# Fitting an antibody to an acidic patch on a THUMP domain

How can an antibody grip a surface where carboxylates lie beside aromatic rings and exposed backbone? Burying a charge costs it its water, so polar groups need partners just as nonpolar ones need cover. That is the problem posed by this site on the THUMP domain of a probable tRNA sulfurtransferase from Halobacterium salinarum.

Target sequence: GRAADAAADTFGVVSASPAVSVAPDLDAISDALAAAARAHYDGGAFAVDARRAGTHDFDSHDVNRVGGDAVWAAVEDDFQPVVDLDDPDITFFVEVRDAEAFVFLTH

Starting antibody Fv: VH: QVQLVQSGAEVKKPGASVKVSCKGSGYTFIGSGMHWVRQAPGQRLEWIGEINPLFGHKKYNQKFKGRVTLTVDISASTAYMELSSLRSEDTAVYYCARLLKDDRENIWGQGTLVTVSS VL: DVVMTQSPLSLPVTPGEPASISCRSSQSLPDERGKNLLNWYLQKPGQSPQLLIYGLSNRASGVPDRFSGSGSGTDFTLKISRVEAEDVGVYYCMQFFGGTYTFGQGTKVEIK

Folding the sequences together gives this model.
Amino acid sequence: GRAADAAADTFGVVSASPAVSVAPDLDAISDALAAAARAHYDGGAFAVDARRAGTHDFDSHDVNRVGGDAVWAAVEDDFQPVVDLDDPDITFFVEVRDAEAFVFLTH
Amino acid sequence: QVQLVQSGAEVKKPGASVKVSCKGSGYTFIGSGMHWVRQAPGQRLEWIGEINPLFGHKKYNQKFKGRVTLTVDISASTAYMELSSLRSEDTAVYYCARLLKDDRENIWGQGTLVTVSS
Amino acid sequence: DVVMTQSPLSLPVTPGEPASISCRSSQSLPDERGKNLLNWYLQKPGQSPQLLIYGLSNRASGVPDRFSGSGSGTDFTLKISRVEAEDVGVYYCMQFFGGTYTFGQGTKVEIK
Repeated sequence: GRAADAAADTFGVVSASPAVSVAPDLDAISDALAAAARAHYDGGAFAVDARRAGTHDFDSHDVNRVGGDAVWAAVEDDFQPVVDLDDPDITFFVEVRDAEAFVFLTH
Repeated sequence: QVQLVQSGAEVKKPGASVKVSCKGSGYTFIGSGMHWVRQAPGQRLEWIGEINPLFGHKKYNQKFKGRVTLTVDISASTAYMELSSLRSEDTAVYYCARLLKDDRENIWGQGTLVTVSS
Repeated sequence: DVVMTQSPLSLPVTPGEPASISCRSSQSLPDERGKNLLNWYLQKPGQSPQLLIYGLSNRASGVPDRFSGSGSGTDFTLKISRVEAEDVGVYYCMQFFGGTYTFGQGTKVEIK
């Protein structure tokens, strides 16, 4: 769909999960990341990879930090999560635009 | 070689606080949670809590919630455990550890003896 | 919380003899995605604990094949086929179901 097409264009990924569109703010993005983690995380190392276009009161580093905490918190009761920023088993992508943000993942 | 090196033994009075440090080397410090475990004389190992070094996310054994604070200094690759309102029952060896569920460098520090006596 | 109960608590052995240590959980330890959430540790005299067995039955790097772990549900066993003098120390099982970490009381293995 539109969100999946946008994700492929922005990050250059060949195969991605269906993307979720949310409000472009940290709370909405964190909730979407937590939901994606609960649905799709299966153990292993993860990373959050955010890119931002437009004007916001936060940057991509804020998204990575806050989003990563949301993923970790969502899965820590059922897994022993590990972070690997260089060679993750699963990446949670966030594309932040003016009017919306997209959350998706790849394995 | 993966190592966790802890600060030295402490003697404290009841009511005081203690802060134990744990420096990690030989692995990616931010990649896994740091756990704290204690062992009172003649007693079983007791899990205190975990901190994620990158995000700062913390999880505590309910028994210690309110008295224990876990922190990290990423630039020094060092985790800290602070236990407040010490009682004689807190006399124990305190360990930091990586408690991974598989064989990915499951390593313990050398332990820090904390003695609480009046 | 899951309570872990070990037996025996003290196990005097003669080198060359087998040893068996039991660990029982107060509730079944579910195996999410084919893995059990139980490890075994050895704390040798004067040392910090070290991993022996992870995921119920997998030996950690450098652990001799005389050590083996098994079990399911609420019943778990660590076996040493032929005890050596270097095996003395306290053995602990640990579970981590639900993100909480609980150890057994420990089993002290010593030369008699």

All structures and outcomes here come from computational prediction, with nothing measured in an assay. Numbering runs sequentially along each chain and follows no antibody scheme. Each round modifies the running best and is compared with it, and substitutions carry forward only where stated.

## Round 1

Heavy-chain I30->A and K101->A accompany light-chain R33->K. On the target, the isoleucine grazes V83 and L85, the original lysine holds Q80 by packing and a backbone hydrogen bond, and the arginine touches F79 and bonds to the Y41 backbone.

The variant ranks far worse. It has no reliable pose, so the loss cannot be traced to one substitution.

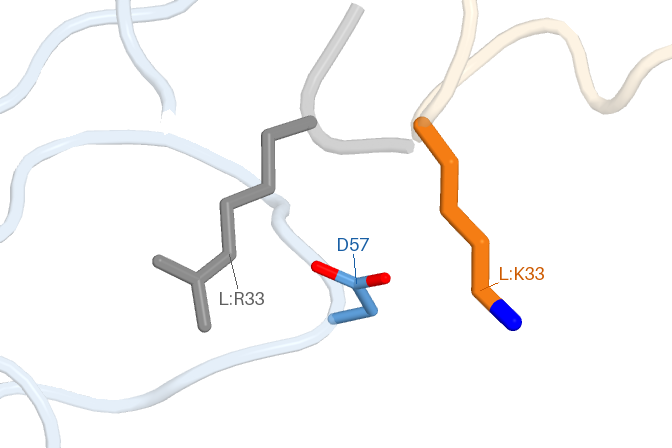
Light-chain R33->K near target D57, with the old binder overlaid on the new pose (old side chain gray, new orange, target blue). Only one of the repeated predictions is pictured each time, with dashes for its possible hydrogen bonds; the text goes by what most predictions agree on, which may be fewer bonds.

## Round 2

Heavy-chain K59->N and K101->L replace lysines that respectively form a salt bridge with target D77 and contact target Q80.

The pair is predicted to be neutral. The asparagine hydrogen-bonds to target E76, perhaps offsetting the lost bridge, while leucine preserves the packing and backbone bond at Q80.

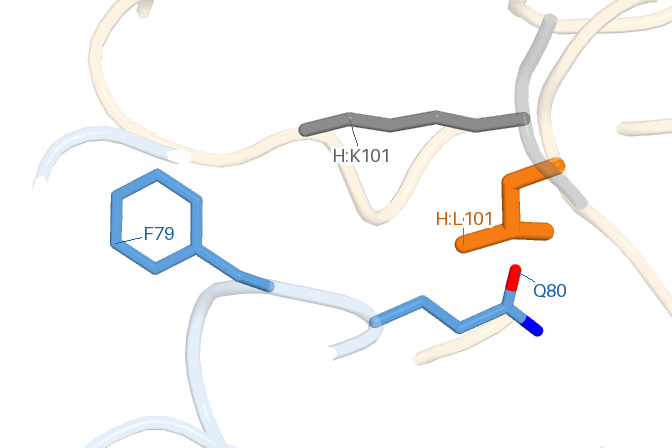
Heavy-chain K101->L beside target F79 and Q80.

## Round 3

Light-chain Y101->S shortens a residue that hydrogen-bonds to target Q80.

This is expected to reduce affinity. Serine makes no lasting target contact, probably because it cannot span the distance that the ring covers.

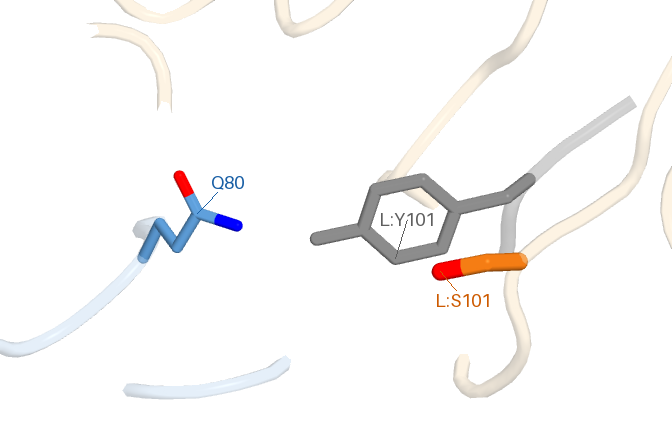
Light-chain Y101->S with target Q80.

## Round 4

Heavy-chain N52->E changes an amide resting against target W72.

The result is expected to be a much weaker binder, and its placement is uncertain. A carboxylate is plausibly costly to bury against tryptophan on an already acidic helix.

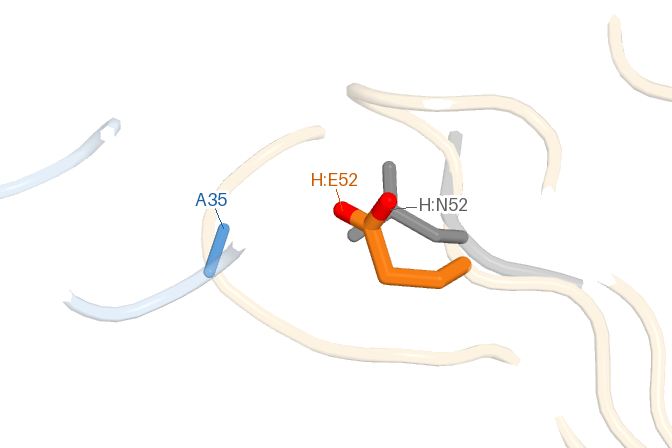
Heavy-chain N52->E and target A35, with the old binder overlaid on the new pose.

## Round 5

Heavy-chain I30->F, K59->H and L99->Y come together. The original residues respectively brush target V83 and L85, pair with target D77, and make a backbone hydrogen bond to target Q80.

The combination is predicted to be strongly deleterious, leaving no dependable complex. Crowding by the rings or loss of the salt bridge could be responsible.

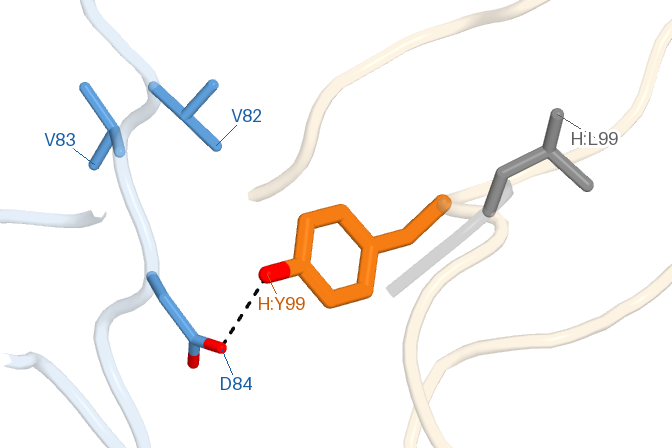
Heavy-chain L99->Y, overlaid on the new pose, with target V82, V83 and D84.

## Round 6

Light-chain F96->Y alters a ring lying against target Q80, and light-chain G99->N replaces a glycine bonded backbone to backbone with target D77.

This design ranks far worse, with no clear binding mode. The close backbone approach may require glycine, although the added hydroxyl could also interfere.

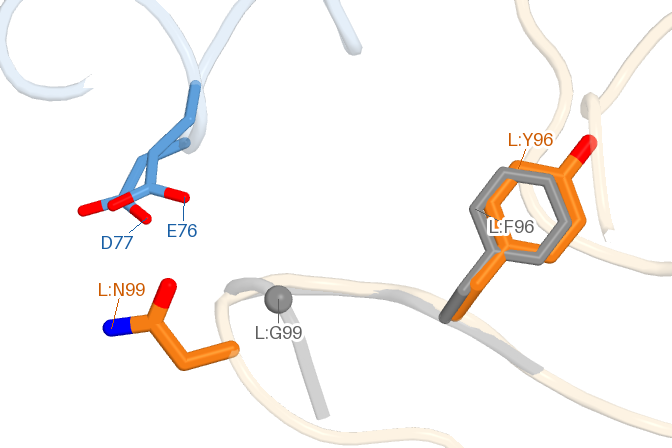
Light-chain G99->N and F96->Y, overlaid on the new pose, with target E76 and D77.

## Round 7

Heavy-chain K101->A trims the lysine contacting target Q80, while light-chain E32->S removes an acid with no steady partner.

Together they are expected to enhance affinity, and both enter the running best. Alanine keeps the backbone bond to Q80, serine grazes target D78 and F79, and light-chain F96 gains packing against target D77, D78 and F79. Reduced repulsion near these acids may help, but neither substitution is tested alone.

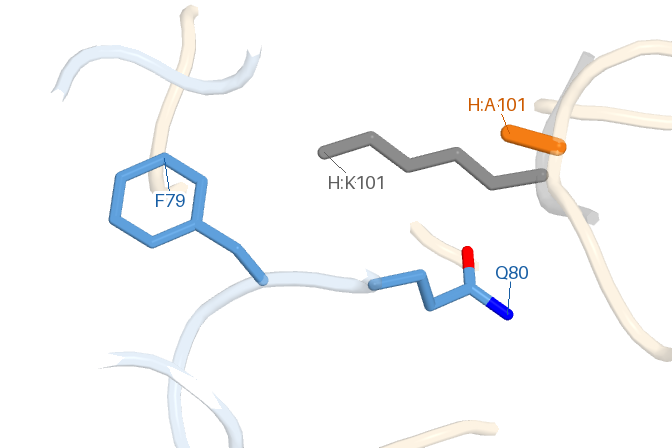
Heavy-chain K101->A beside target F79 and Q80.

## Round 8

Heavy-chain K59->R joins light-chain G98->H and G99->K. All the old residues meet target D77, through a salt bridge, a glancing contact and a backbone hydrogen bond, respectively.

Affinity is expected to fall sharply, and no trustworthy pose emerges. Positive charge apparently cannot compensate, perhaps because the glycine pair leaves little room for side chains.

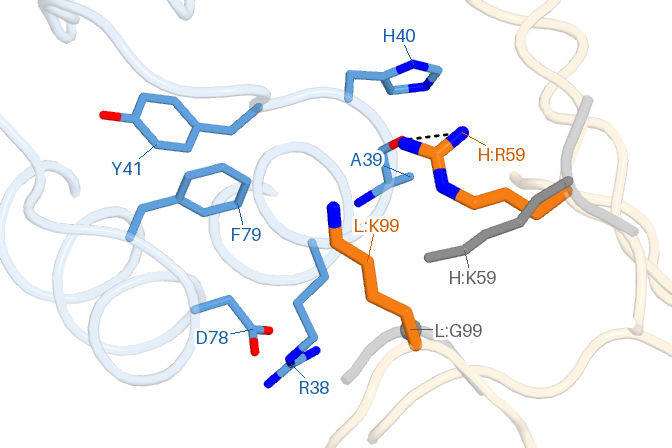
Heavy-chain K59->R and light-chain G99->K, overlaid on the new pose, with target R38, Y41, D78 and F79.

## Round 9

Heavy-chain H57->R and E105->S are combined with light-chain R33->K. The histidine hydrogen-bonds to target D69 and E76 and lies against D69, W72 and A73. The glutamate has no stable contact, and the light-chain arginine touches target F79.

The variant ranks worse. Heavy-chain R57 forms a salt bridge with target D69 and still touches A73, but light-chain K33 and heavy-chain S105 find no partner. Lost packing, including that of heavy-chain F55 against target F46, may outweigh the bridge.

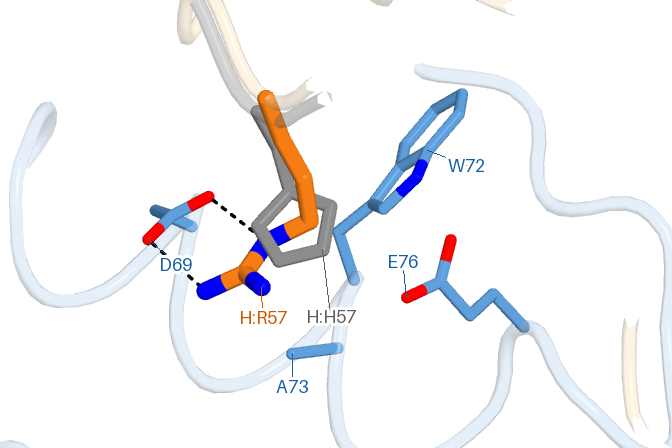
Heavy-chain H57->R with target D69, W72, A73 and E76.

## Round 10

Heavy-chain N52->V changes a neighbor of target W72, and light-chain G98->R enlarges a residue that skims target D77.

The prediction is a much weaker binder, without a settled pose. Branched valine may fit poorly, or arginine may crowd the light-chain loop.

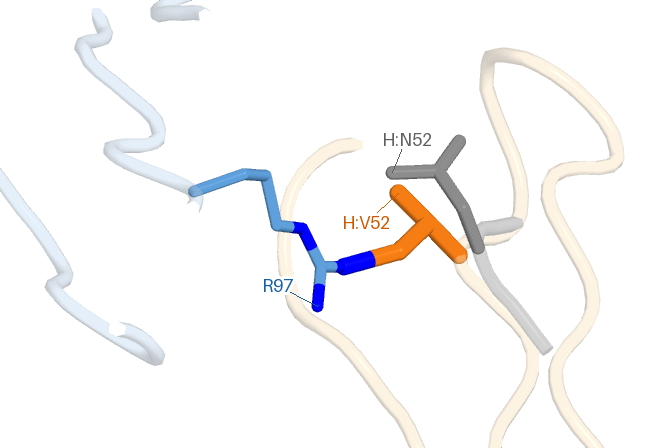
Heavy-chain N52->V, overlaid on the new pose, with target R97.

## Round 11

Heavy-chain G33->A adds a methyl where glycine just reaches target W72, and light-chain R33->K replaces the arginine against target F79.

This probably ranks worse. Alanine now rests against W72, but the lysine makes no steady contact and heavy-chain F55 loses target F46, which may cost more than the methyl gains.

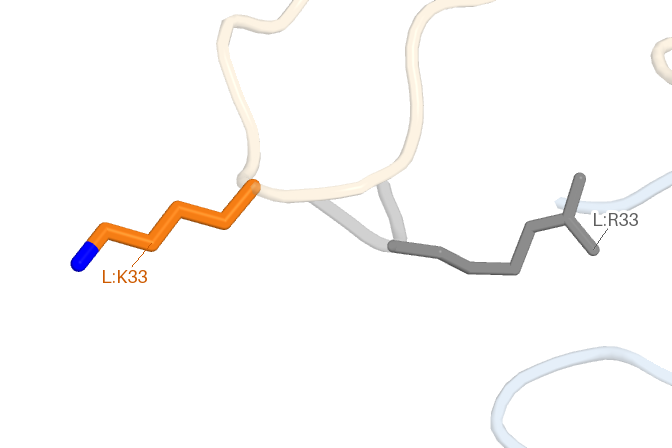
Light-chain R33->K, with the old binder overlaid on the new pose.

## Round 12

Heavy-chain F55->R replaces a ring nestled among target F46, R65, G68, D69, W72 and V83.

This single substitution is expected to reduce affinity greatly, and the complex becomes uncertain. The pocket likely prefers a nonpolar ring to a positive charge near target R65.

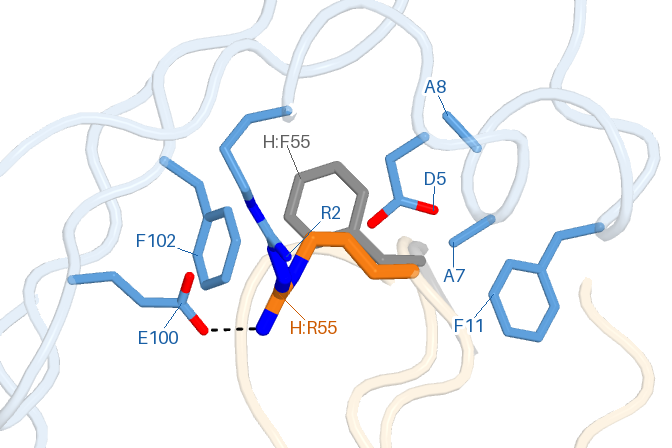
Heavy-chain F55->R, overlaid on the new pose, with target residues including D5, F11, E100 and F102.

## Round 13

Heavy-chain H57->K changes the histidine bonded to target D69 and E76, while light-chain G99->Y changes the glycine bonded to the target D77 backbone.

The pair ranks far worse and yields no convincing pose. Every replacement of this glycine accompanies a large loss, suggesting tight space, though none is tested alone.

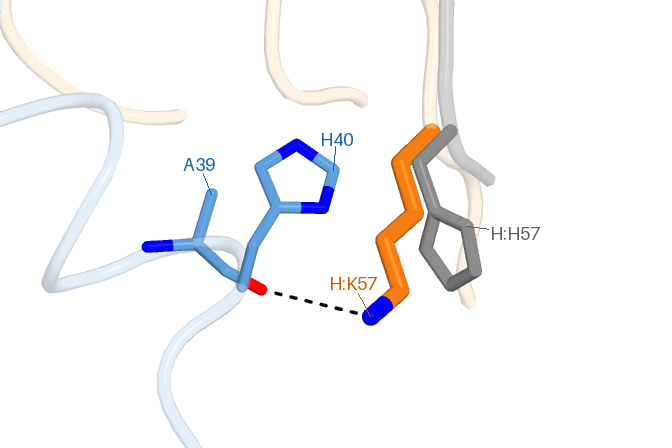
Heavy-chain H57->K, overlaid on the new pose, with target A39 and H40.

## Round 14

Heavy-chain H57->R comes with light-chain D31->N and R33->K. The histidine contacts target D69, W72, A73 and E76, the aspartate has no regular partner, and the old arginine leans on target F79.

The set is predicted to be beneficial and joins the running best. Heavy-chain R57 forms a salt bridge with target D69, and light-chain N31 hydrogen-bonds to the target D78 backbone. Light-chain K33 bonds to the target R38 backbone and touches D78 and F79.

Round 9 shares the arginine and lysine, which points to light-chain D31->N, where a hydrogen-bond donor replaces an acid. However, that round also alters heavy-chain E105, so the comparison is imperfect.

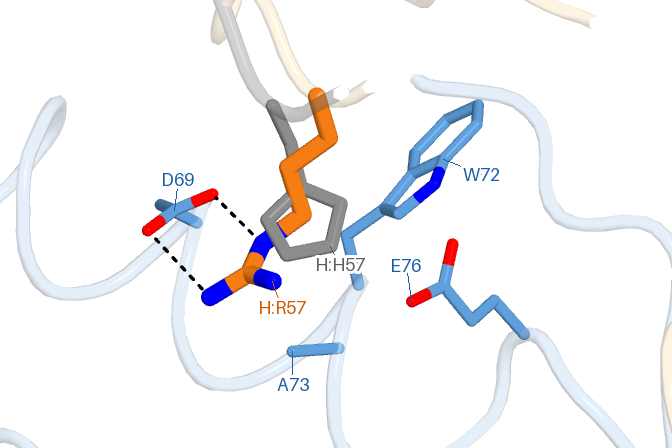
Heavy-chain H57->R with target D69, W72, A73 and E76.

## Round 15

Heavy-chain S32->Y and K58->T accompany light-chain L37->Y. The serine lightly touches target W72 and V82, the lysine has no steady contact, and the leucine grazes target D78, F79 and Q80.

Expected to be a stronger binder, this becomes the running best. Heavy-chain Y32 covers target V82, light-chain Y37 lies against target F79 and Q80, and the threonine stays unengaged. The rings plausibly fill loosely occupied space.

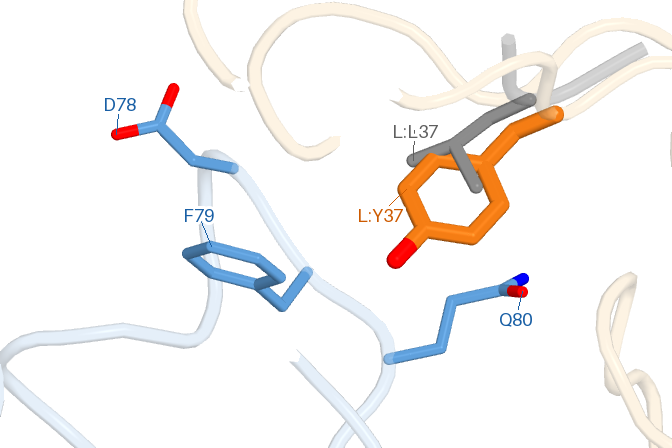
Light-chain L37->Y beside target D78, F79 and Q80.

## Round 16

Heavy-chain F55->R and L100->Y are paired with light-chain Y37->V. On the target, the phenylalanine contacts G68, D69, W72 and V83, the leucine V82, and the old tyrosine F79 and Q80.

The set is predicted to be deleterious, though with some doubt. Heavy-chain Y100 touches target Q80 and V82, but the valine scarcely reaches Q80. The arginine leaves target W72 and V83, lying against V66 and D69 near positively charged R65. Lost aromatic packing and repulsion are likely costs.

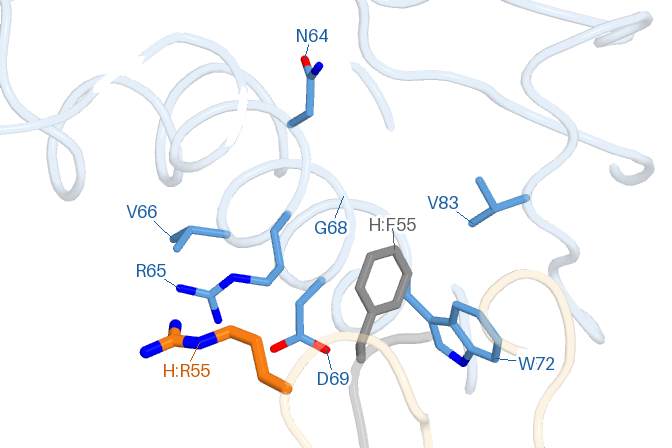
Heavy-chain F55->R among target R65, V66, D69, W72 and V83.

## Round 17

Light-chain Y101->F removes the hydroxyl from a tyrosine hydrogen-bonded to target Q80.

The design ranks about the same. Phenylalanine sits against Q80 without that bond. Taken with the serine in round 3, this suggests that the ring matters more than the hydroxyl.

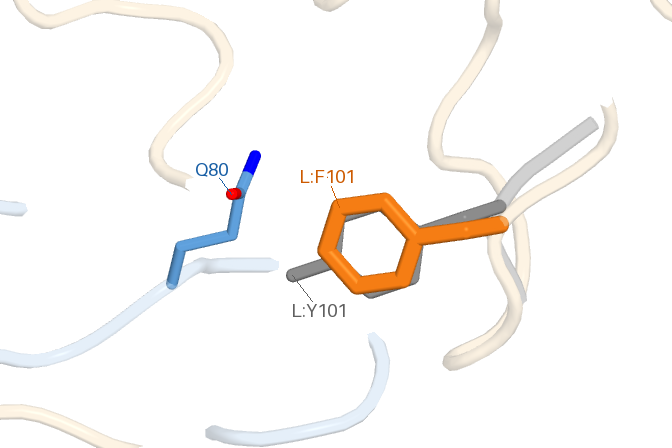
Light-chain Y101->F with target Q80.

## Round 18

Heavy-chain N52->M replaces the amide against target W72.

The substitution is expected to enhance affinity and is carried forward. Methionine retains W72 and also reaches target V83. A flexible, nonpolar side chain seems to suit this spot better than asparagine or the glutamate of round 4.

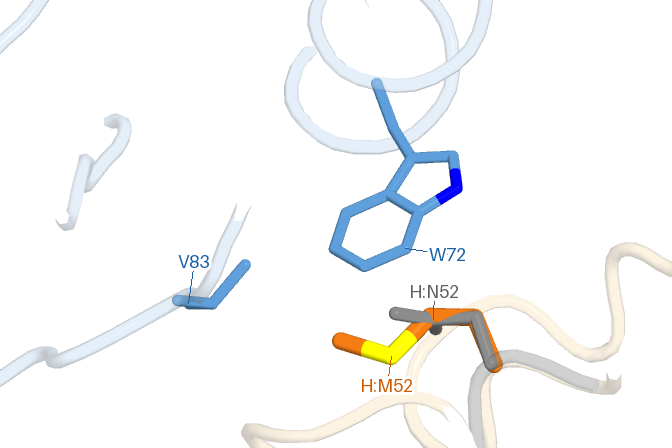
Heavy-chain N52->M beside target W72 and V83.

## Round 19

Heavy-chain L100->N joins light-chain N31->H and K35->Y. The leucine brushes target Q80 and V82, and the old asparagine bonds to the target D78 backbone. The lysine touches target F79 and engages both the carboxylate and backbone of D42.

The variant ranks worse. Heavy-chain N100 gains hydrogen bonds to the target backbone at Q80 and P81, but both new light-chain residues lose steady contact, which probably outweighs that gain.

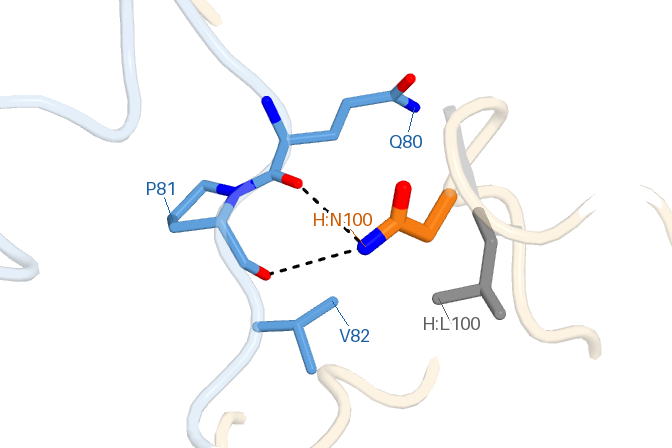
Heavy-chain L100->N with target Q80, P81 and V82.

## The resulting design

The overall best comes from round 18 and ranks far better than the start, with a confidently predicted interface. It carries heavy-chain S32->Y, N52->M, H57->R, K58->T and K101->A, plus light-chain D31->N, E32->S, R33->K and L37->Y.

Final sequence: VH: QVQLVQSGAEVKKPGASVKVSCKGSGYTFIGYGMHWVRQAPGQRLEWIGEIMPLFGRTKYNQKFKGRVTLTVDISASTAYMELSSLRSEDTAVYYCARLLADDRENIWGQGTLVTVSS VL: DVVMTQSPLSLPVTPGEPASISCRSSQSLPNSKGKNYLNWYLQKPGQSPQLLIYGLSNRASGVPDRFSGSGSGTDFTLKISRVEAEDVGVYYCMQFFGGTYTFGQGTKVEIK

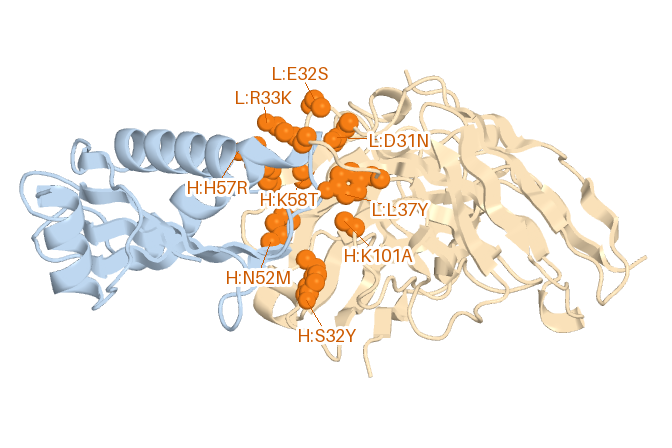
The final complex, with the target pale blue, the binder pale orange and side chains that differ from the start as orange spheres.

## What this target wants

The predictions favor nonpolar cover for target W72 and V83, supplied by heavy-chain F55 and M52. They also favor rings around target F79, Q80 and V82, at heavy-chain position 32 and light-chain positions 37, 96 and 101. Single substitutions give the clearest evidence for heavy-chain 52 and 55 and light-chain 101.

Around this core, the favored design pairs heavy-chain R57 with target D69, heavy-chain K59 with target E76 and D77, and light-chain K35 with target D42. Neutral light-chain N31 bonds to the target D78 backbone. Heavy-chain G31, L99 and A101 and light-chain G99 hydrogen-bond through their own backbones.

The predictions argue against an acid at heavy-chain 52, arginine at heavy-chain 55 and loss of the ring at light-chain 101. More tentatively, they disfavor acids at light-chain 31 and 32 and bulk at light-chain G98 and G99. Even on this acidic surface, positive charge appears useful only where it reaches a partner without disturbing the packing.